We begin with an antibody Fv set against an XkdX family protein from Peptostreptococcaceae. Its heavy-chain (HC) CDR-H3 lies along the end of a target helix, while the light-chain (LC) CDR-L2 meets the loop that follows.

The target sequence: MKGGENMIKAIKGVRSMIWYNLAKRVILAENYSSKEDMQATIDKYYSTGKITQTQKEELERLLNQAN

The starting design: VH: EVHLLESGGNLVQPGGSLRLSCAASGFNFNRFYMSWVRQAPGKGLEWVSGVSNDGDKTDYADAVKGRFTITRDNSKNTLYLQMNSLRAEDTAIYYCAKLRLLEDYYLIVSWGQGTLVTVSS VL: DIQMTQSPSSLSASVGDRVTITCQASQDISYKLAWYQQKPGKAPELRIYDTSILYTGVPSRFSGSGSGTDFTFTISSLQPEDIATYYCQQNRSPPYTFGPGTKVDIK

Numbering runs sequentially along each chain. Every structure and outcome here is computed, and none is confirmed by experiment.

On the target helix, K24 pairs with HC E103, R25 pairs with HC D104 and LC D50, and L28 and A29 meet HC L102. In the target loop, E30 forms salt bridges with HC K98 and R100, and N31 is held by LC Y49, L54, Y55 and T56. HC CDR-H1 reaches the target's last residue, N67. Each round tests one substitution against the incumbent, the best design so far.

## Round 1: HC R100

We change R to F at position 100 of the HC. The arginine packs against target L28 and E30, hydrogen-bonds to the L28 backbone and forms a salt bridge with E30.

The modelled interface deteriorates sharply, leaving no reliable pose. Phenylalanine offers bulk but neither charge nor a side-chain hydrogen bond, which probably explains the loss.

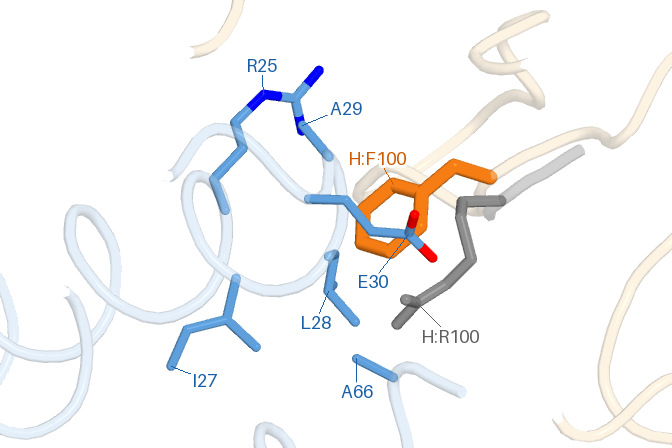
HC R to F at position 100, overlaid on the earlier pose near target L28 and E30, with the old side chain gray, the new orange and the target blue. These views use one predicted model apiece and draw its polar contacts as dashes; the text goes by what most predictions agree on, which may be fewer bonds.

## Round 2: HC R31

Next comes R to N at position 31 of the HC, where the arginine only grazes target Q65.

This variant underperforms in silico. The Fv docks differently, and the asparagine finds no lasting contact. It may lack the reach, though so faint an original contact explains little.

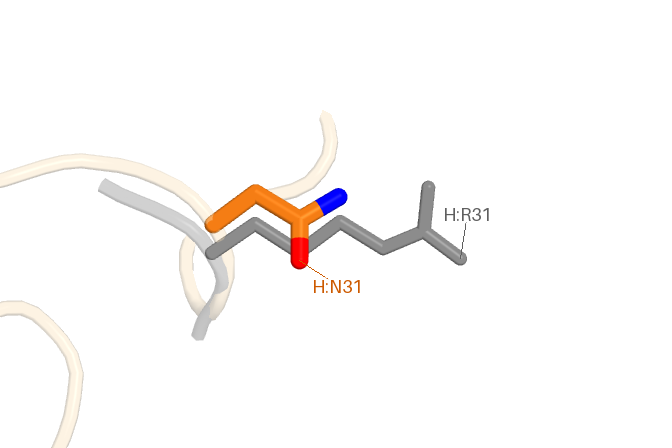
HC R to N at position 31, with the old binder overlaid on the new pose.

## Round 3: HC R31

At the same lightly touching site beside target Q65, we try R to W at position 31.

The result is far inferior by the score, and the Fv cannot be placed with confidence. Size alone apparently cannot replace a flexible, charged side chain.

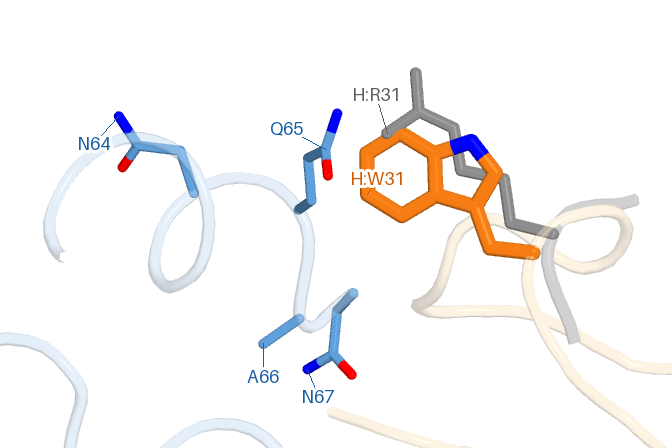
HC R to W at position 31, overlaid on the earlier pose near target Q65 and N67.

## Round 4: HC D104

Now take D to F at position 104 of the HC, replacing a salt-bridge partner of target R25.

This is predicted to diminish binding greatly, and no dependable pose emerges. Aromatic rings can stack on arginine, but this site seems to need the negative charge.

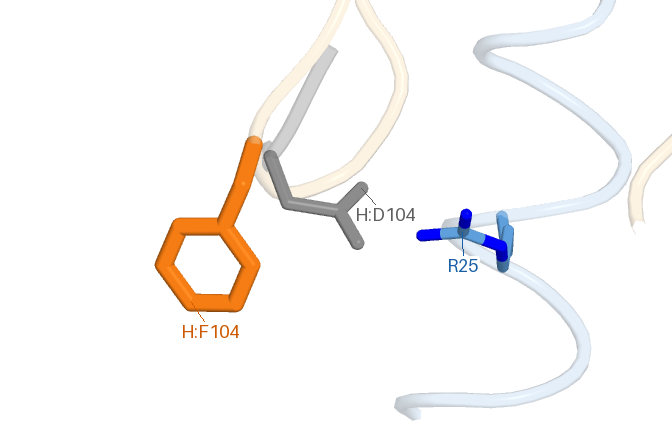
HC D to F at position 104, overlaid on the earlier pose near target R25.

## Round 5: HC L102

The substitution is L to E at position 102 of the HC. The leucine rests on target R25, L28 and A29, and its backbone hydrogen-bonds to R25.

The variant underperforms badly in silico, with no credible pose. Despite the nearby arginine, a carboxylate is probably costly to bury against L28 and A29.

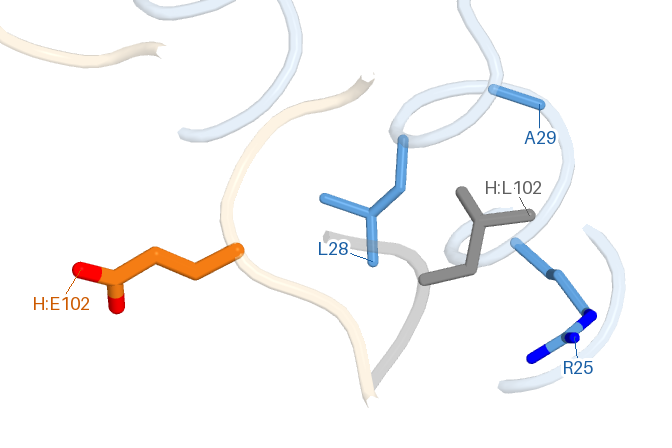
HC L to E at position 102, overlaid on the earlier pose near target R25, L28 and A29.

## Round 6: HC R31

We return to the HC arginine that brushes target Q65, with R to Y at position 31.

By the score this is much inferior, and its placement is uncertain. Both aromatics tried here fare poorly, for reasons the contacts do not reveal.

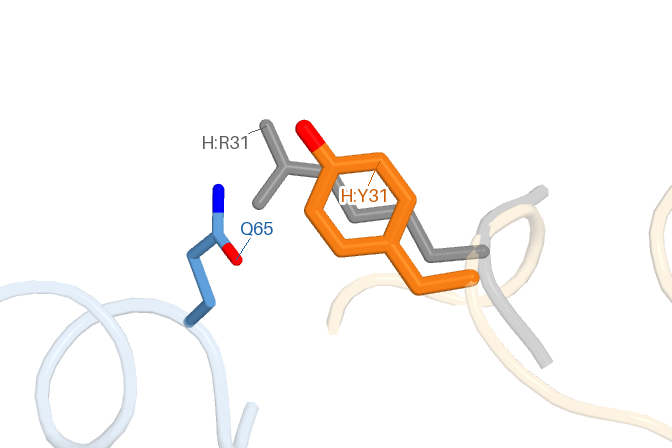
HC R to Y at position 31, overlaid on the earlier pose near target Q65.

## Round 7: HC F27

Here we make F to I at position 27 of the HC, where the ring packs against target N67.

The modelled interface improves, and this variant becomes the incumbent. The isoleucine still touches N67 and HC F32 now joins it, although HC R100 loses its hydrogen bond to the target L28 backbone. The smaller side chain may let CDR-H1 settle more closely around the target's end.

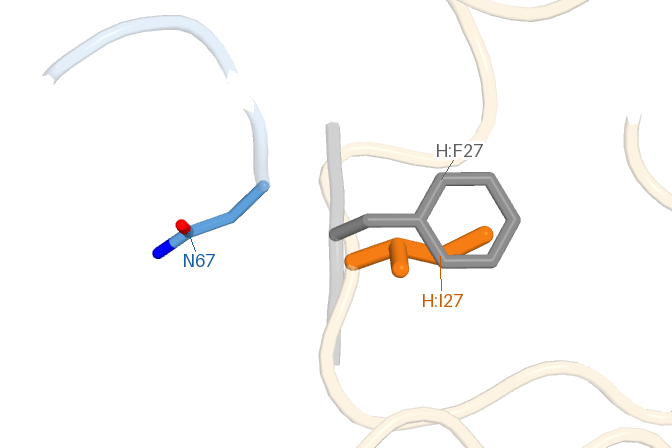
HC F to I at position 27, beside target N67.

## Round 8: HC L102

With HC I27 carried forward, we try L to D at position 102. The HC leucine still covers target R25, L28 and A29.

Predicted binding diminishes steeply, and no trustworthy pose remains. As with glutamate, the likely problem is a charge on a largely nonpolar patch.

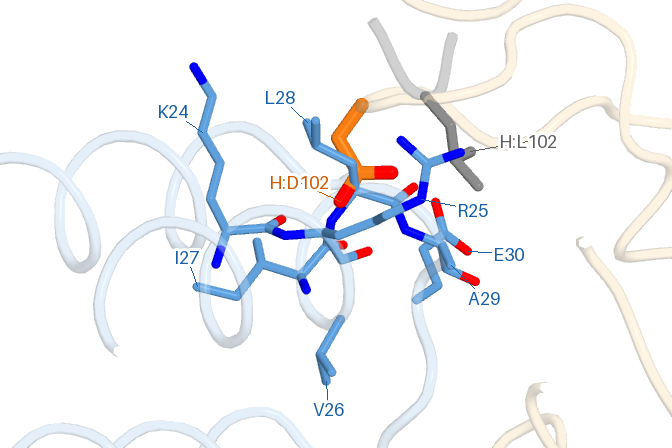
HC L to D at position 102, overlaid on the earlier pose near target R25, L28 and A29.

## Round 9: HC R31

We revisit R to N at position 31 of the HC. In this incumbent, the arginine packs on target Q65 and hydrogen-bonds to its backbone.

The variant is far inferior by the score. The pose shifts, and the asparagine holds no steady contact. The penalty exceeds that of round 2, plausibly because the arginine now has more to lose.

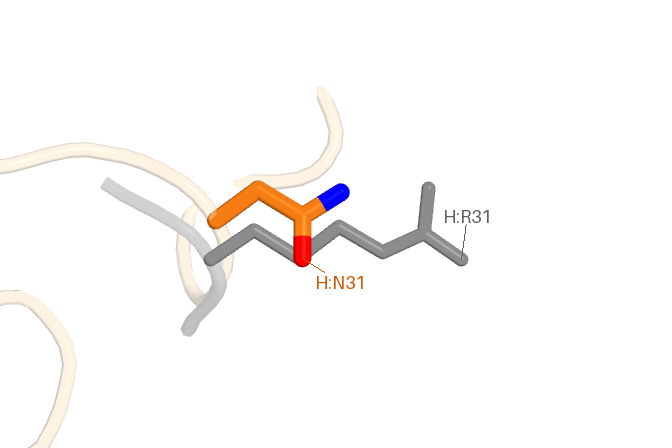
HC R to N at position 31, with the old binder overlaid on the new pose.

## Round 10: HC R100

We also repeat R to F at position 100 of the HC. The arginine now lacks its hydrogen bond to the target backbone, but keeps its packing on L28 and E30 and its salt bridge.

Again the modelled interface deteriorates severely, with no reliable pose. That points to the charge pairing with target E30 as the likely essential feature.

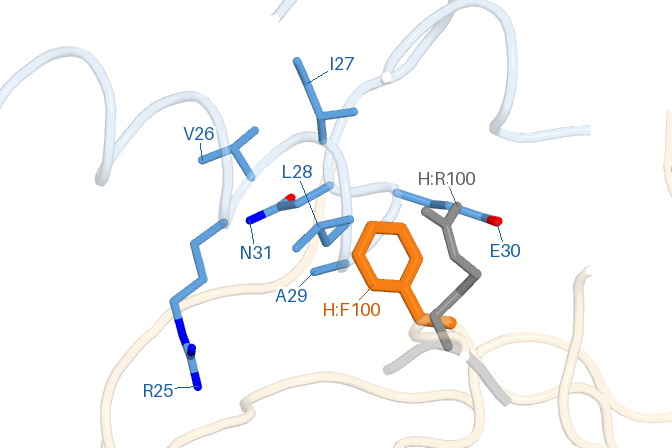
HC R to F at position 100, overlaid on the earlier pose near target L28 and E30.

## Round 11: HC L102

Consider L to Y at position 102 of the HC, on the patch formed by target R25, L28 and A29.

This underperforms heavily in silico. The Fv sits differently, and the tyrosine has no consistent partner. Its ring may be too large for the space leucine fills.

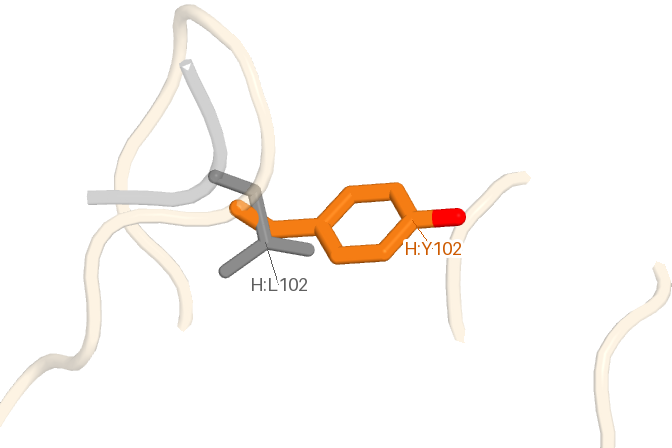
HC L to Y at position 102, with the old binder overlaid on the new pose.

## Round 12: HC L102

Against the same three target residues, we test L to N at position 102.

The substitution is predicted to diminish binding markedly, and yields no confident placement. Asparagine is neutral and near leucine in size, so the site appears to need nonpolar character as well as fit.

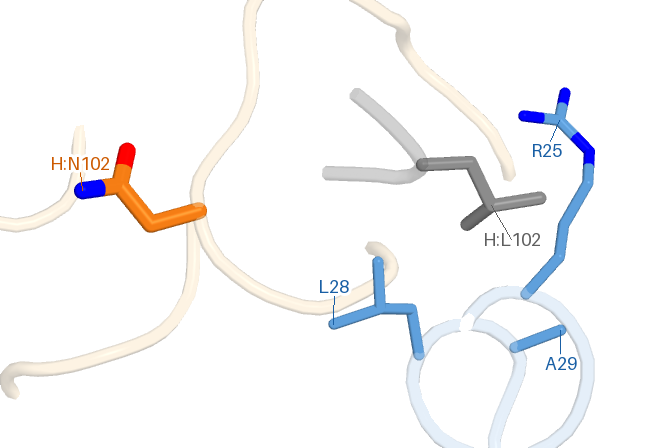
HC L to N at position 102, overlaid on the earlier pose near target R25, L28 and A29.

## Round 13: HC D104

Now comes D to Q at position 104 of the HC, the aspartate paired with target R25.

The modelled interface deteriorates greatly. The glutamine makes no stable contact, and packing is lost between HC F32 and target N67, HC R100 and target E30, and HC E103 and target K24. The salt bridge probably helps position the wider interface.

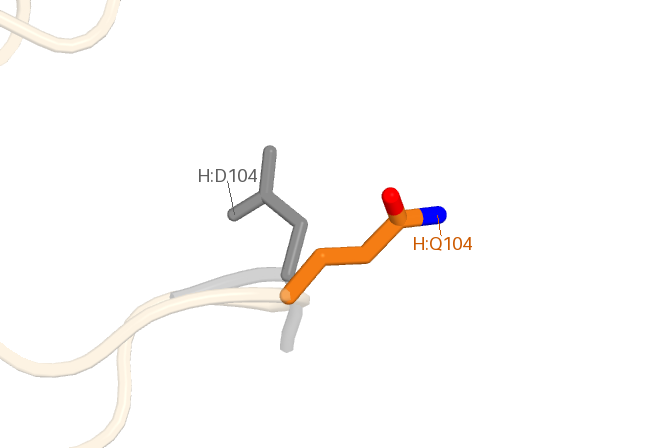
HC D to Q at position 104, with the old binder overlaid on the new pose.

## Round 14: LC Y31

Moving to the LC, we make Y to V at position 31. This CDR-L1 tyrosine only skims target R25.

The variant is inferior by the score. It adopts another pose, with the valine making no lasting contact. The ring may support neighboring loops, but the contacts leave the cause open.

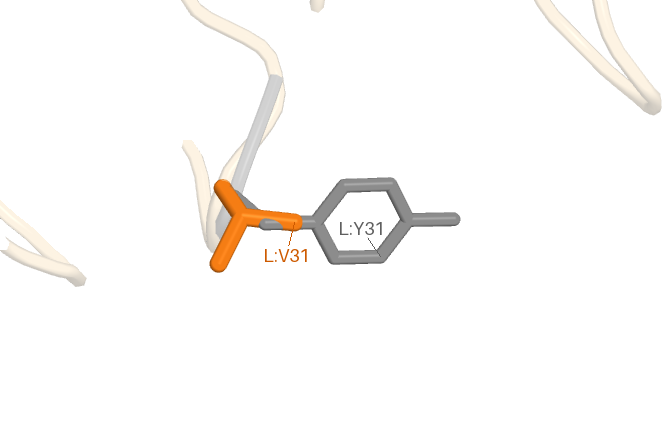
LC Y to V at position 31, with the old binder overlaid on the new pose.

## Round 15: LC T56

Next is T to R at position 56 of the LC. The threonine packs on target N31 and Y32, hydrogen-bonds to N31 through its own backbone, and bonds to the S33 backbone.

This outperforms the incumbent in silico and replaces it. The arginine keeps the N31 hydrogen bond and Y32 packing, gives up the S33 bond and N31 packing, and reaches the E30 backbone. HC R100 regains its bond to the target L28 backbone, and LC Y55 adds one to that of A29. A long hydrogen-bond donor seems to suit the exposed backbone of this loop.

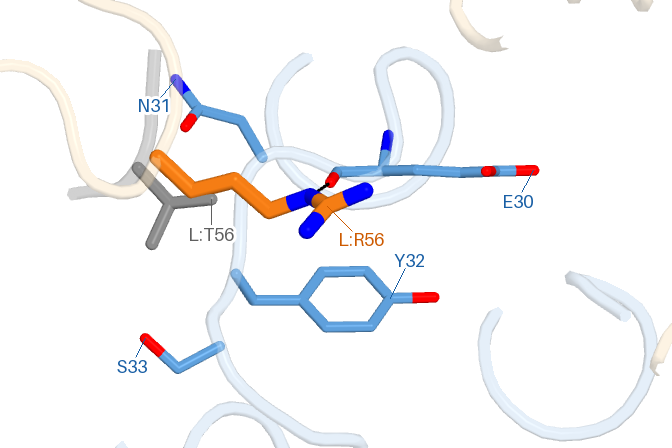
LC T to R at position 56, beside target E30, N31, Y32 and S33.

## Round 16: LC Y31

Keeping HC I27 and LC R56, we try Y to D at position 31 of the LC, still at the fringe of target R25.

Predicted binding diminishes drastically, and no dependable pose is found. An acid near arginine might look attractive, but R25 already has two acidic partners. As with valine, losing the ring may be what matters.

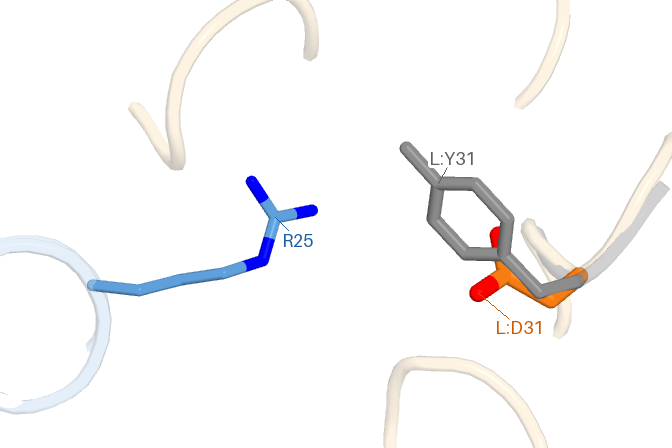
LC Y to D at position 31, overlaid on the earlier pose near target R25.

## Round 17: LC Y55

We change Y to S at position 55 of the LC. The tyrosine packs on target E30 and N31 and hydrogen-bonds to the backbones of A29 and E30.

The design is far inferior by the score. The pose changes, and the serine keeps no steady contact. It retains a hydroxyl, but presumably lacks the ring's reach and packing surface.

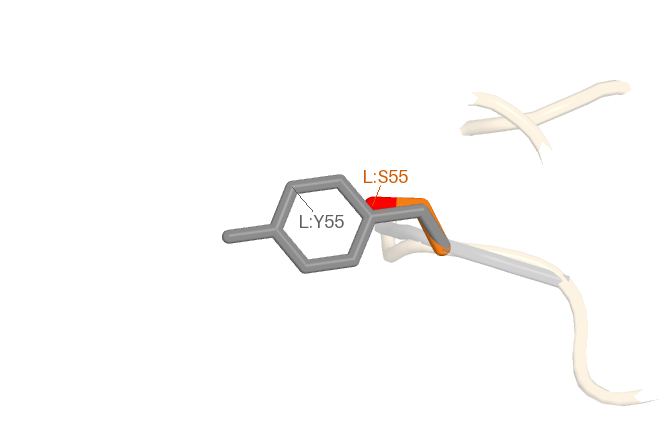
LC Y to S at position 55, with the old binder overlaid on the new pose.

## What this target wants

The overall best design carries F to I at position 27 of the HC and T to R at position 56 of the LC. It far outperforms the start in silico, though its predicted interface is only moderately confident.

Its sequence: VH: EVHLLESGGNLVQPGGSLRLSCAASGINFNRFYMSWVRQAPGKGLEWVSGVSNDGDKTDYADAVKGRFTITRDNSKNTLYLQMNSLRAEDTAIYYCAKLRLLEDYYLIVSWGQGTLVTVSS VL: DIQMTQSPSSLSASVGDRVTITCQASQDISYKLAWYQQKPGKAPELRIYDTSILYRGVPSRFSGSGSGTDFTFTISSLQPEDIATYYCQQNRSPPYTFGPGTKVDIK

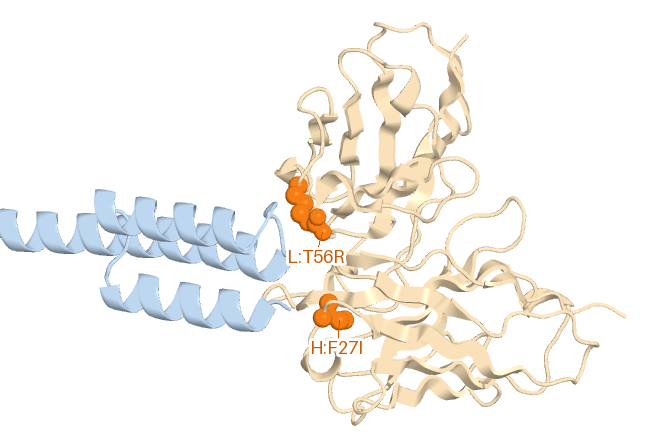
The final complex, with the target pale blue, the binder pale orange and the substituted side chains as orange spheres.

The predictions favor matched charges around a small nonpolar patch: aspartate at HC 104 for target R25, arginine at HC 100 for target E30, and leucine at HC 102 over target L28 and A29. The salt bridges from HC K98, HC E103 and LC D50 persist, but are not tested directly.

Along the target loop, they favor long side chains that reach its backbone, with tyrosine at LC 55 and arginine at LC 56. Near the target's end, they prefer isoleucine to phenylalanine at HC 27 and keep arginine at HC 31.

They argue against neutralizing HC 100 or 104, putting polar or bulky residues at HC 102, and shortening LC 55. They also caution against treating a faint contact as a free position, since every replacement tried at HC 31 and LC 31 is predicted to diminish binding.